The target is an inhibitor I9 domain-containing protein from Moraxella, and the sequence used here may be a single domain of it.

Target sequence: MKYLLLIPIIVLTACVNIHHKSGNKKSQMTQTAQSDIFIIYFDKDKKDNLLTHINHYHDEIVYLYDNINAVAVKITATDLNKKVQSYQAIDGVLQITKNEMVQLH

Its site spans strands and loops. One part offers the target's Tyr41, Tyr63 and Tyr65, with a loop bearing Asp66, Asn67 and Ile68. The other is the target's C-terminal stretch, from Asn99 to His105, which includes the acidic Glu100 and the hydrophobic Met101, Val102 and Leu104.

The starting design is a 92-residue minibinder: GEVKKYTYIPPKEELGLSNKETALKVMREIKEKFSELKHKSLRAQKIPYPEVGKTGWLALIDVSKNFSEEKMKQILEIGKKYRIDIEIEILQ

Co-folded model of the target and the binder:
């Protein structure tokens, strides 16, 4: 030791700032666009609402899944979470999940 | 262009039985049986089945328009054997 009463006691007041920085940093902004692939499940009777939205925002359809009424979309945005929320809000969108895919080598 | 698809969906009681290892095994068996398929034509996707509250796997196969219907039916039979969702897309 050293001095265990070493002002660390008081210096820990400076550490106080840290407790409050340990919260999740949610607002990391970037100026560049981010992309990821999402699987969007839709009501078959309202598919066109989703397709219109994709086309309007120039996101990319990667695949249409006939068995499960879903589409894999590469969504690109500077705030990806916000744009995904706009997809959530479309009448006929039932669920959005992140892509998990495997291929043979 | 127009896209043609052939599909196999397991019955409800079998939805969600497949896992990642099942999907890899299925894709490997399809490739071994039909060597003309390229590795990049075989992929699989984890998918939910909300109607039964489970997840499973969907094998996705791209074939040329010259790929015979009989071969496509054999691929669907492999899906039935392994109780896994299959979707074959005929490329134009």
């Amino acid at each position: 030791m050293k001095y265990l009463l070493l002002i660390p006691i008081i210096v820990l007041t400076a550490c106080v700032n840290i407790h409050h920085k340990s919260g999740n940093k949610k607002s990391q902004m970037t100026q560049t666009a981010q992309s990821d692939i999402f699987i969007i499940y839709f009501d078959k009777d309202k598919k066109d609402n989703l397709l219109t939205h994709i086309n309007h925002y120039h996101d990319e359809i990667v695949y249409l899944y006939d068995n499960i009424n879903a589409v894999a979309v590469k969504i690109t945005a500077t705030d990806l979470n916000k744009k995904v929320q706009s997809y959530q809000a479309i009448d006929g969108v039932l669920q959005i999940t992140k892509n998990e895919m495997v291929q043979l080598h | 262009g127009e896209v043609k698809k052939y599909t196999y969906i397991p019955p409800k009681e079998e939805l969600g039985l497949s896992n990642k290892e099942t999907a890899l095994k299925v894709m490997r068996e399809i490739k071994e049986k039909f060597s003309e398929l390229k590795h990049k034509s075989l992929r699989a996707q984890k998918i939910p089945y909300p109607e039964v509250g489970k997840t499973g796997w969907l094998a996705l196969i791209d074939v040329s328009k010259n790929f015979s219907e009989e071969k496509m039916k054999q691929i669907l039979e492999i899906g039935k054997k392994y109780r896994i969702d299959i979707e074959i897309e005929i490329l134009q």

Its second strand pairs with that C-terminal stretch, while its first and fourth strands meet the loop. Every structure and effect described here is computed, not measured. Below, target residues are labelled as such, and all others belong to the binder.

Predicted affinity for the target after Thr7Val + Met27Tyr is reduced. In the starting design, Thr7 hydrogen-bonds to target Asn67, and Met27, on the first helix, rests against target Leu104. Valine lacks the hydroxyl for that bond, and tyrosine is bulkier and stiffer than methionine. Either could be responsible, but the variant yields no reliable bound structure to inspect.

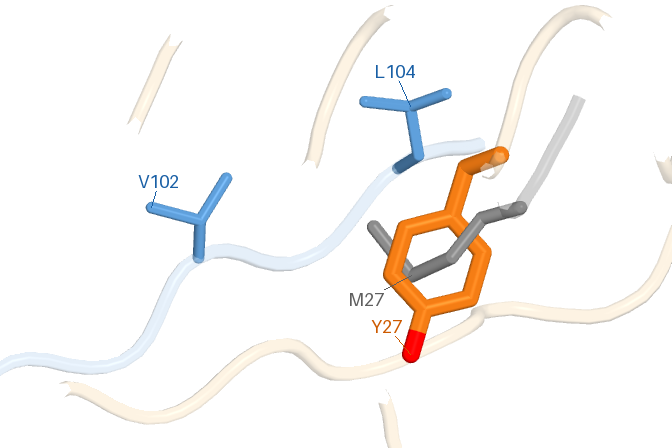
Met27Tyr is shown near target Val102 and Leu104, with the old side chain gray, the new one orange and the target's residues blue. Throughout, dashed lines are the polar contacts of just the one model drawn; the text goes by what most predictions agree on, which may be fewer bonds.

Binding is modelled for Ala44Asp, which hurts it. Ala44, on the second strand, pairs with target Val102 through the backbone. The variant cannot be placed confidently on the target, plausibly because a carboxylate is costly to bury beside a hydrophobic stretch.

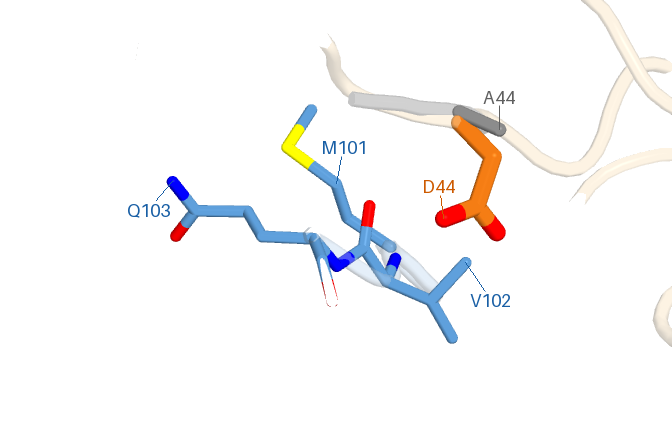
Ala44Asp is laid onto the earlier design's pose beside target Met101, Val102 and Gln103.

The predicted grip of the His39Asn variant neither tightens nor loosens appreciably. This loop position gives up its contacts with target Leu104 and His105, but Ser41 gains a hydrogen bond to target His105 and Leu42 pairs with the backbone of target Leu104. The neighbors appear to compensate, and the starting design remains the current lead.

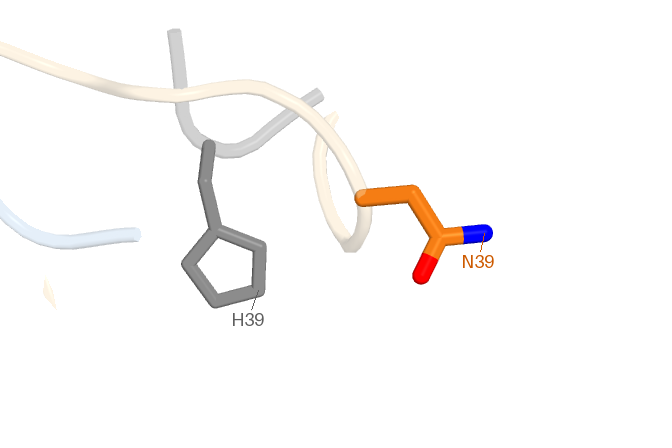
His39Asn is shown with the old binder laid onto the new pose.

The computed outcome for Lys46Phe, compared with the current lead, is a loss. Lys46, on the second strand, holds target Glu100 by both backbone pairing and a salt bridge. Phenylalanine cannot answer the negative charge, which may explain why no dependable binding arrangement emerges.

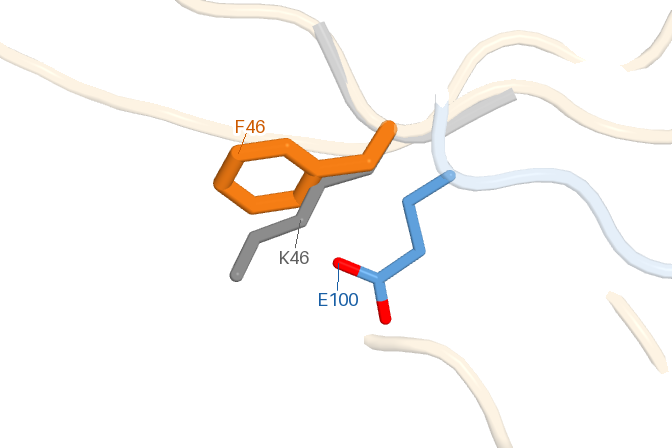
Lys46Phe is laid onto the earlier design's pose beside target Glu100.

As far as predicted binding goes, Glu89Arg is neutral. Glu89, on the fourth strand, hydrogen-bonds to target Tyr63, whereas arginine only grazes it. Tolerance of a full charge reversal suggests that this bond contributes little. The edit is not kept.

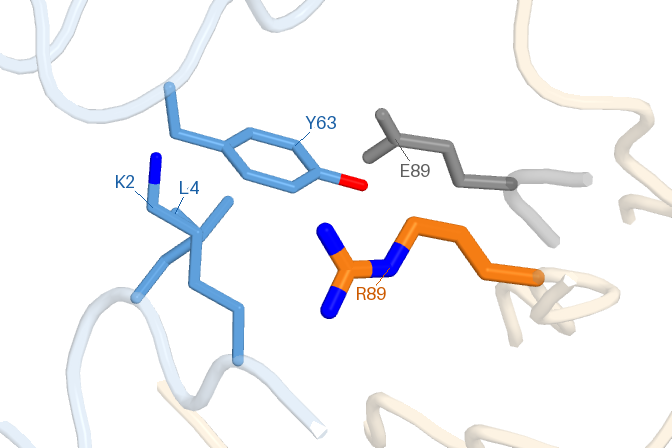
Glu89Arg is shown with target Lys2, Leu4 and Tyr63.

Predicted affinity after Pro48Phe is greatly improved. Proline, on the second strand, already touches target Tyr41. Phenylalanine lies against both target Tyr41 and Gln95 and adds a hydrogen bond from its backbone to that tyrosine, while Tyr49 gains contact with target Ile68. Replacing proline frees a backbone NH and relaxes the strand's geometry, and the aromatic ring offers a broader surface, so both backbone and side chain probably contribute. This variant becomes the current lead.

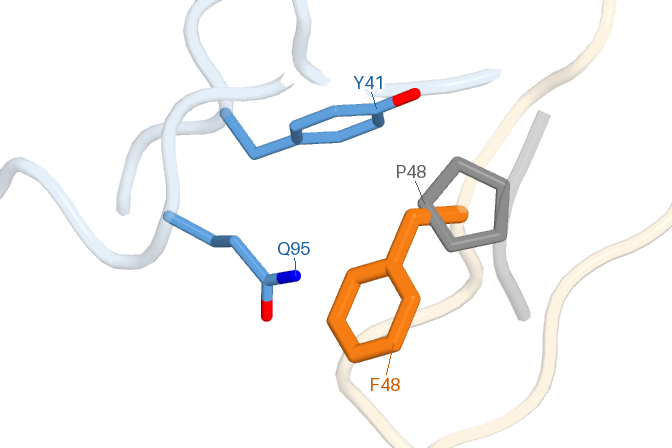
Pro48Phe is shown with target Tyr41 and Gln95.

Binding is modelled for Ile9Leu + His39Asn, which helps it. At loop position 9, leucine touches target Asn67 just as isoleucine does. Asn39 again releases target Leu104 and His105, while Ser41 gains hydrogen bonds to target Gln103 and His105, and Gln45 to target Tyr65. Since His39Asn alone is neutral in the starting design, the benefit may come from leucine's shape or from the combination. Both edits are carried forward.

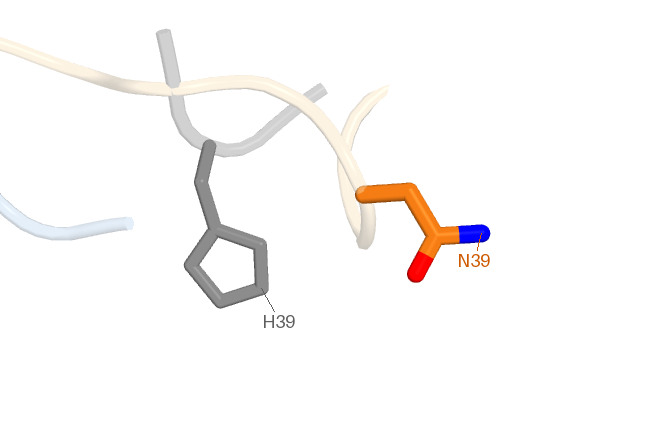
His39Asn is shown with the old binder superimposed on the new pose.

The predicted grip of the Ile47Gln + Leu58Tyr variant loosens sharply. In the current lead, Ile47 on the second strand meets target Ile68, and Leu58 on the third meets target Tyr65. No trustworthy complex is obtained for the variant. A polar amide may suit this hydrophobic patch poorly, or the larger ring may crowd it.

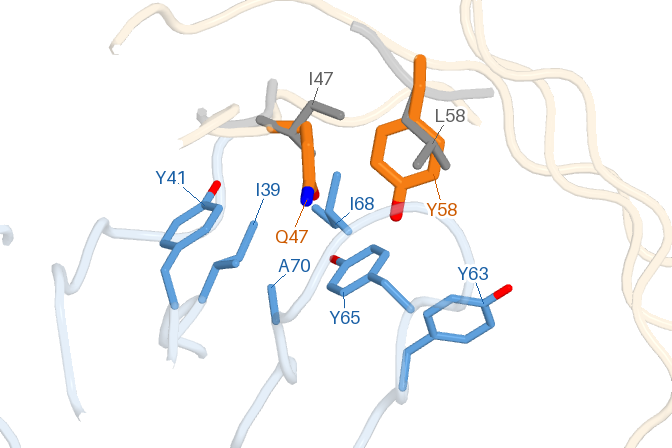
Ile47Gln + Leu58Tyr is laid onto the earlier design's pose among target residues including Tyr41, Tyr63, Tyr65 and Ile68.

Against the current lead, the computed outcome for Ala44Trp is a large loss. Backbone pairing with target Val102 survives, but Ser41 loses its hydrogen bonds to target Gln103 and His105. With aspartate and tryptophan both unfavorable, the likely lesson is that this position has room only for a small side chain.

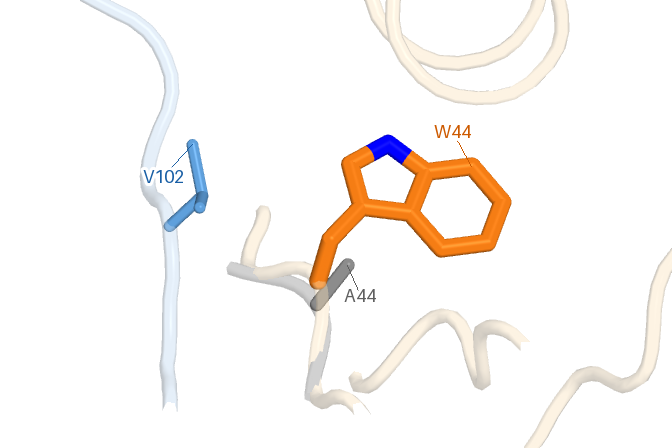
Ala44Trp is shown with target Val102.

For predicted binding, Leu58Ser + Glu89Asp is strongly detrimental. Serine drops leucine's contact with target Tyr65, although Leu60 now reaches that ring. Asp89 hydrogen-bonds to target Tyr63, which Glu89 scarcely reaches in the current lead, but Thr7 and Tyr8 lose their bonds to target Asn67. The new polar contact apparently cannot repay these losses, though neither edit is tested alone.

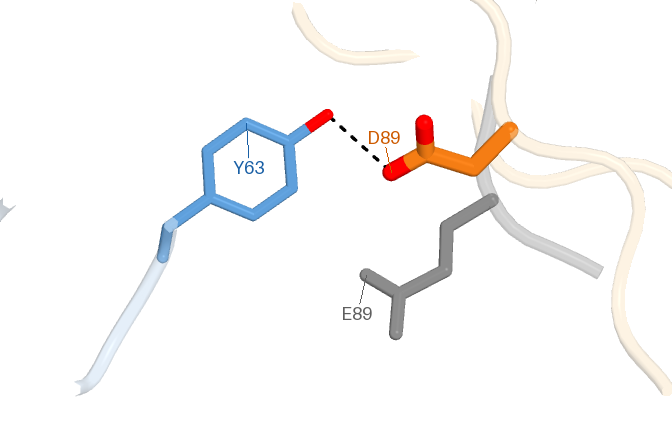
Glu89Asp is shown with target Tyr63.

Predicted affinity after Ala59Leu is improved. Neither side chain at this third-strand position makes a lasting contact with the target. Elsewhere, Asn39 and Leu42 settle against target Leu104 and Arg43 against target Gln103, while Ser41 and Leu42 lose hydrogen bonds to the same stretch. The effect seems indirect, perhaps arising from fuller packing within the binder. The edit is kept.

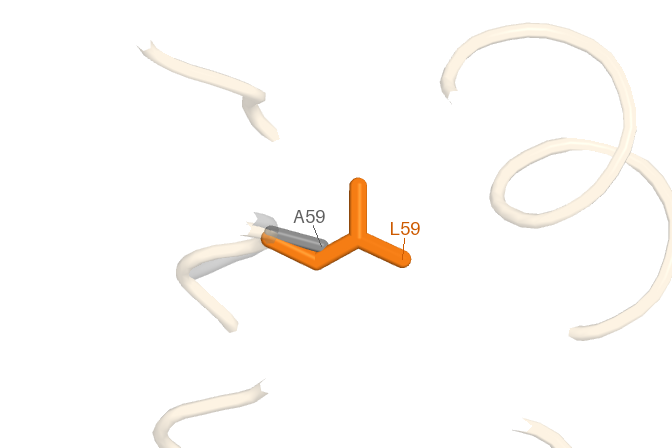
Ala59Leu is shown with no target residue close enough to draw.

Binding is modelled for Met27Leu, which neither helps nor hurts. Methionine reaches from the helix to target Val102 and Leu104. Leucine keeps only the latter, which Arg28 now also touches. Either aliphatic side chain seems adequate, and methionine stays.

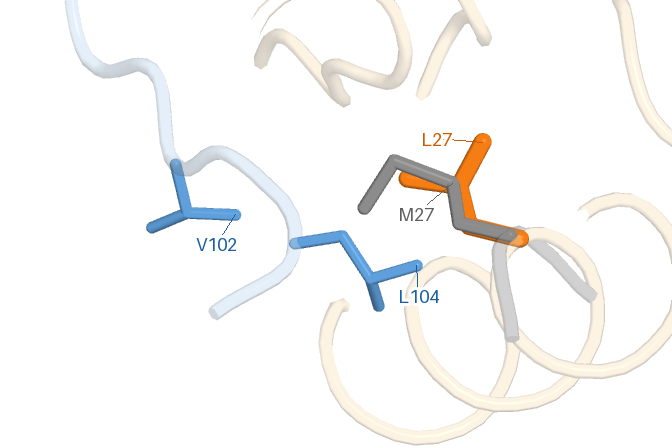
Met27Leu is shown with target Val102 and Leu104.

The predicted grip of the Ile47Val + Leu58Ile variant tightens. Val47 retains contact with target Ile68 but gives up target Tyr65, which position 58 continues to cover. The contacts do not explain the gain. Both new residues are hydrophobic and β-branched, a shape that favors strands, so a better-fitting sheet is one possibility. The pair enters the current lead.

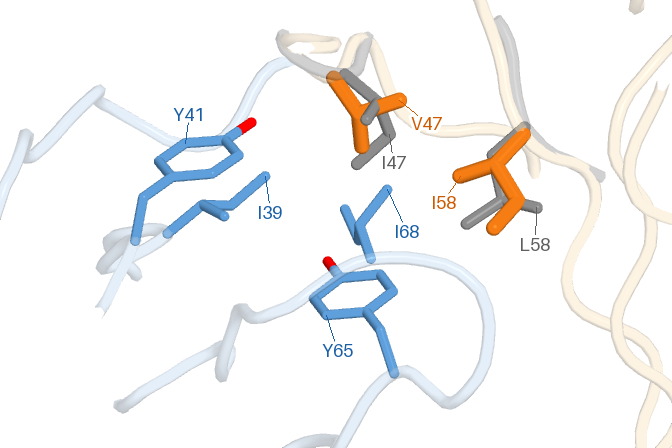
Ile47Val + Leu58Ile is shown with target Ile39, Tyr41, Tyr65 and Ile68.

The computed outcome for Leu24Lys, relative to the current lead, is a wash. Both side chains extend from the first helix to target Val102. Lysine's hydrocarbon stem can presumably stand in for leucine while its charge stays in water. Leucine is retained.

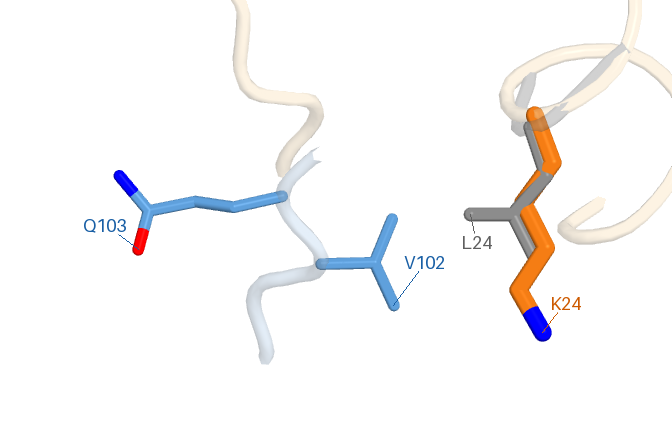
Leu24Lys is shown with target Val102 and Gln103.

As far as predicted binding goes, Asn39Gln + Tyr49Asn is highly detrimental. Gln39 still touches target Leu104 and adds a hydrogen bond to the backbone of target His105. On the second strand, however, Asn49 loses tyrosine's contact with target Ile68, and Leu24 and Met27 both come away from target Val102. Lost hydrophobic packing is a reasonable explanation, but it cannot be assigned to one edit.

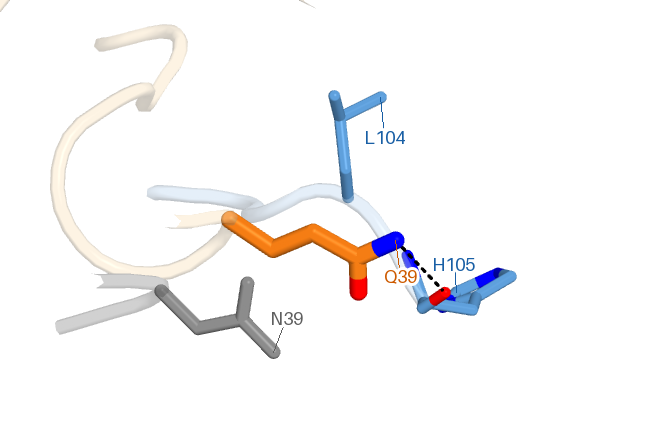
Asn39Gln is shown with target Leu104 and His105.

Predicted affinity after Tyr8Gln + Lys46Asn is greatly reduced. On the first strand, Tyr8 bonds through its backbone to target Asn67, which Gln8 merely brushes. Asn46 keeps the backbone pairing with target Glu100 and gains a hydrogen bond to target Asn99, but forfeits the salt bridge. Like Lys46Phe, this fits a preference for positive charge, although the change at position 8 may also matter.

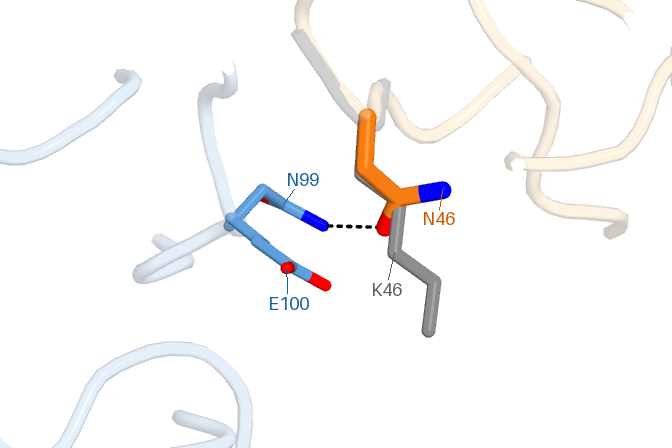
Lys46Asn is shown beside target Asn99 and Glu100, with the old binder laid onto the new pose.

Binding is modelled for Ile86Gln, which hurts it badly. The backbone hydrogen bond from this fourth-strand position to target Asn67 gives way to a glancing contact. Glutamine has the same backbone atoms, so the isoleucine side chain probably serves to hold the strand in position.

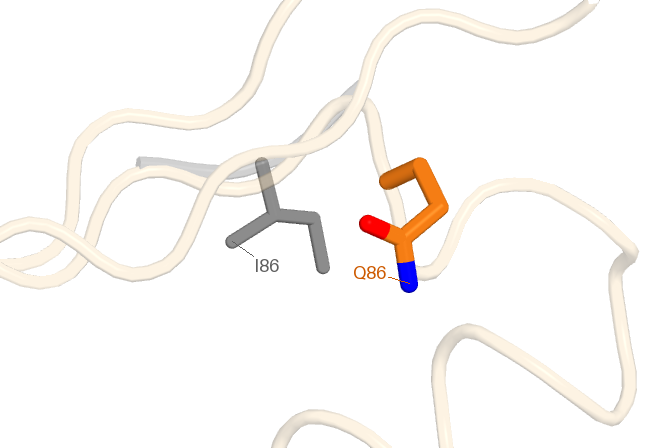
Ile86Gln is shown with the old binder laid onto the new pose.

The predicted grip of the Thr7Ser + Lys31Ile variant loosens greatly. Serine preserves the hydrogen bond to target Asn67 but lacks threonine's methyl group and no longer nestles against that residue. On the helix, Ile31 touches target Leu104 as lysine does. Hydrogen bonds from Lys5 to target Tyr63 and from Lys40 to target Gln103 also disappear. These modest changes do not reveal which edit causes so large a loss.

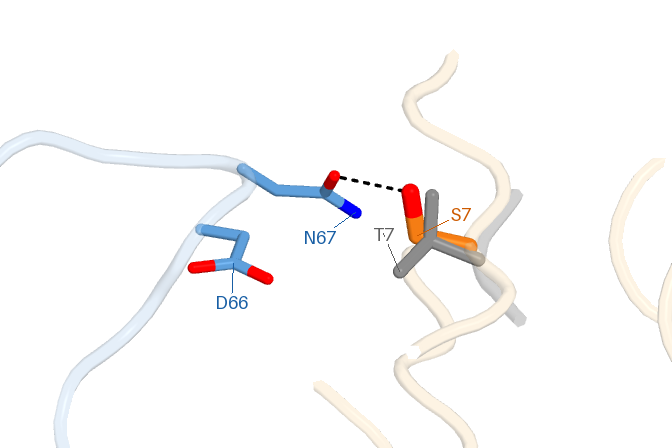
Thr7Ser is shown with target Asp66 and Asn67.

Compared with the current lead, the computed outcome for Lys46Arg is a wash. Arginine reproduces lysine's backbone pairing, packing and salt bridge with target Glu100. Set beside the phenylalanine and asparagine variants, this suggests that the charge matters more than the group carrying it. Lysine stays.

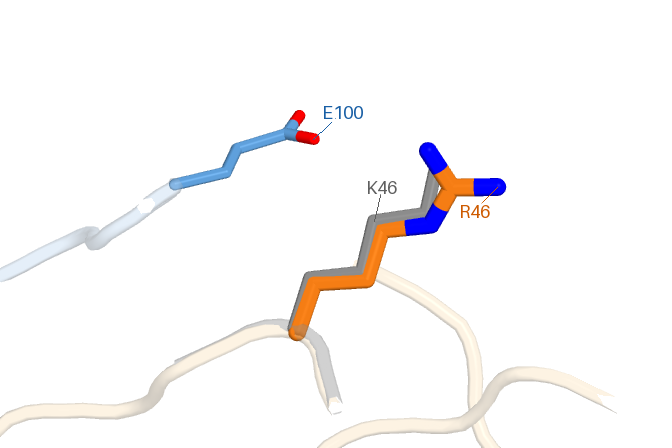
Lys46Arg is shown with target Glu100.

The best design overall carries Ile9Leu + His39Asn + Ile47Val + Pro48Phe + Leu58Ile + Ala59Leu. It is predicted to bind far better than the starting design, with a confidently modelled interface.

Final sequence: GEVKKYTYLPPKEELGLSNKETALKVMREIKEKFSELKNKSLRAQKVFYPEVGKTGWILLIDVSKNFSEEKMKQILEIGKKYRIDIEIEILQ

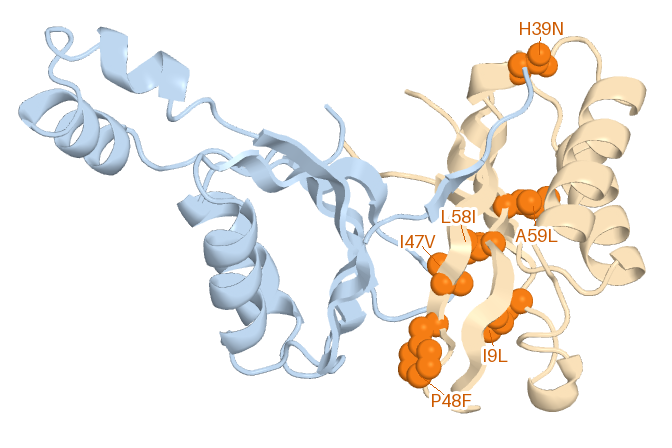
The final complex is shown with the target pale blue, the binder pale orange and the side chains that differ from the start as orange spheres.

The predictions favor a binder whose second strand pairs with target Glu100 and Val102, with a small residue at position 44 and lysine or arginine at 46. Further along, they favor phenylalanine over proline at 48, against target Tyr41 and Gln95, the edit with the largest computed gain. Target Tyr65 and Ile68 appear best served by hydrophobic cover from Val47, Tyr49 and Ile58, although that evidence comes from paired edits. Target Asn67 is held by Thr7, Asp85 and the backbones of Tyr8 and Ile86, flanked by Lys5 and Glu87, which are never varied. Hydrophobic side chains at 59 and 86 seem to support the interface indirectly, while positions 24, 27, 39 and 89 each tolerate some change.

The predictions disfavor bulk or negative charge at 44, loss of the positive charge at 46 and glutamine at 86. Less certainly, they argue against replacing Thr7 or putting polar side chains in place of the hydrophobic cover at 47, 49 and 58, even when a new hydrogen bond appears elsewhere.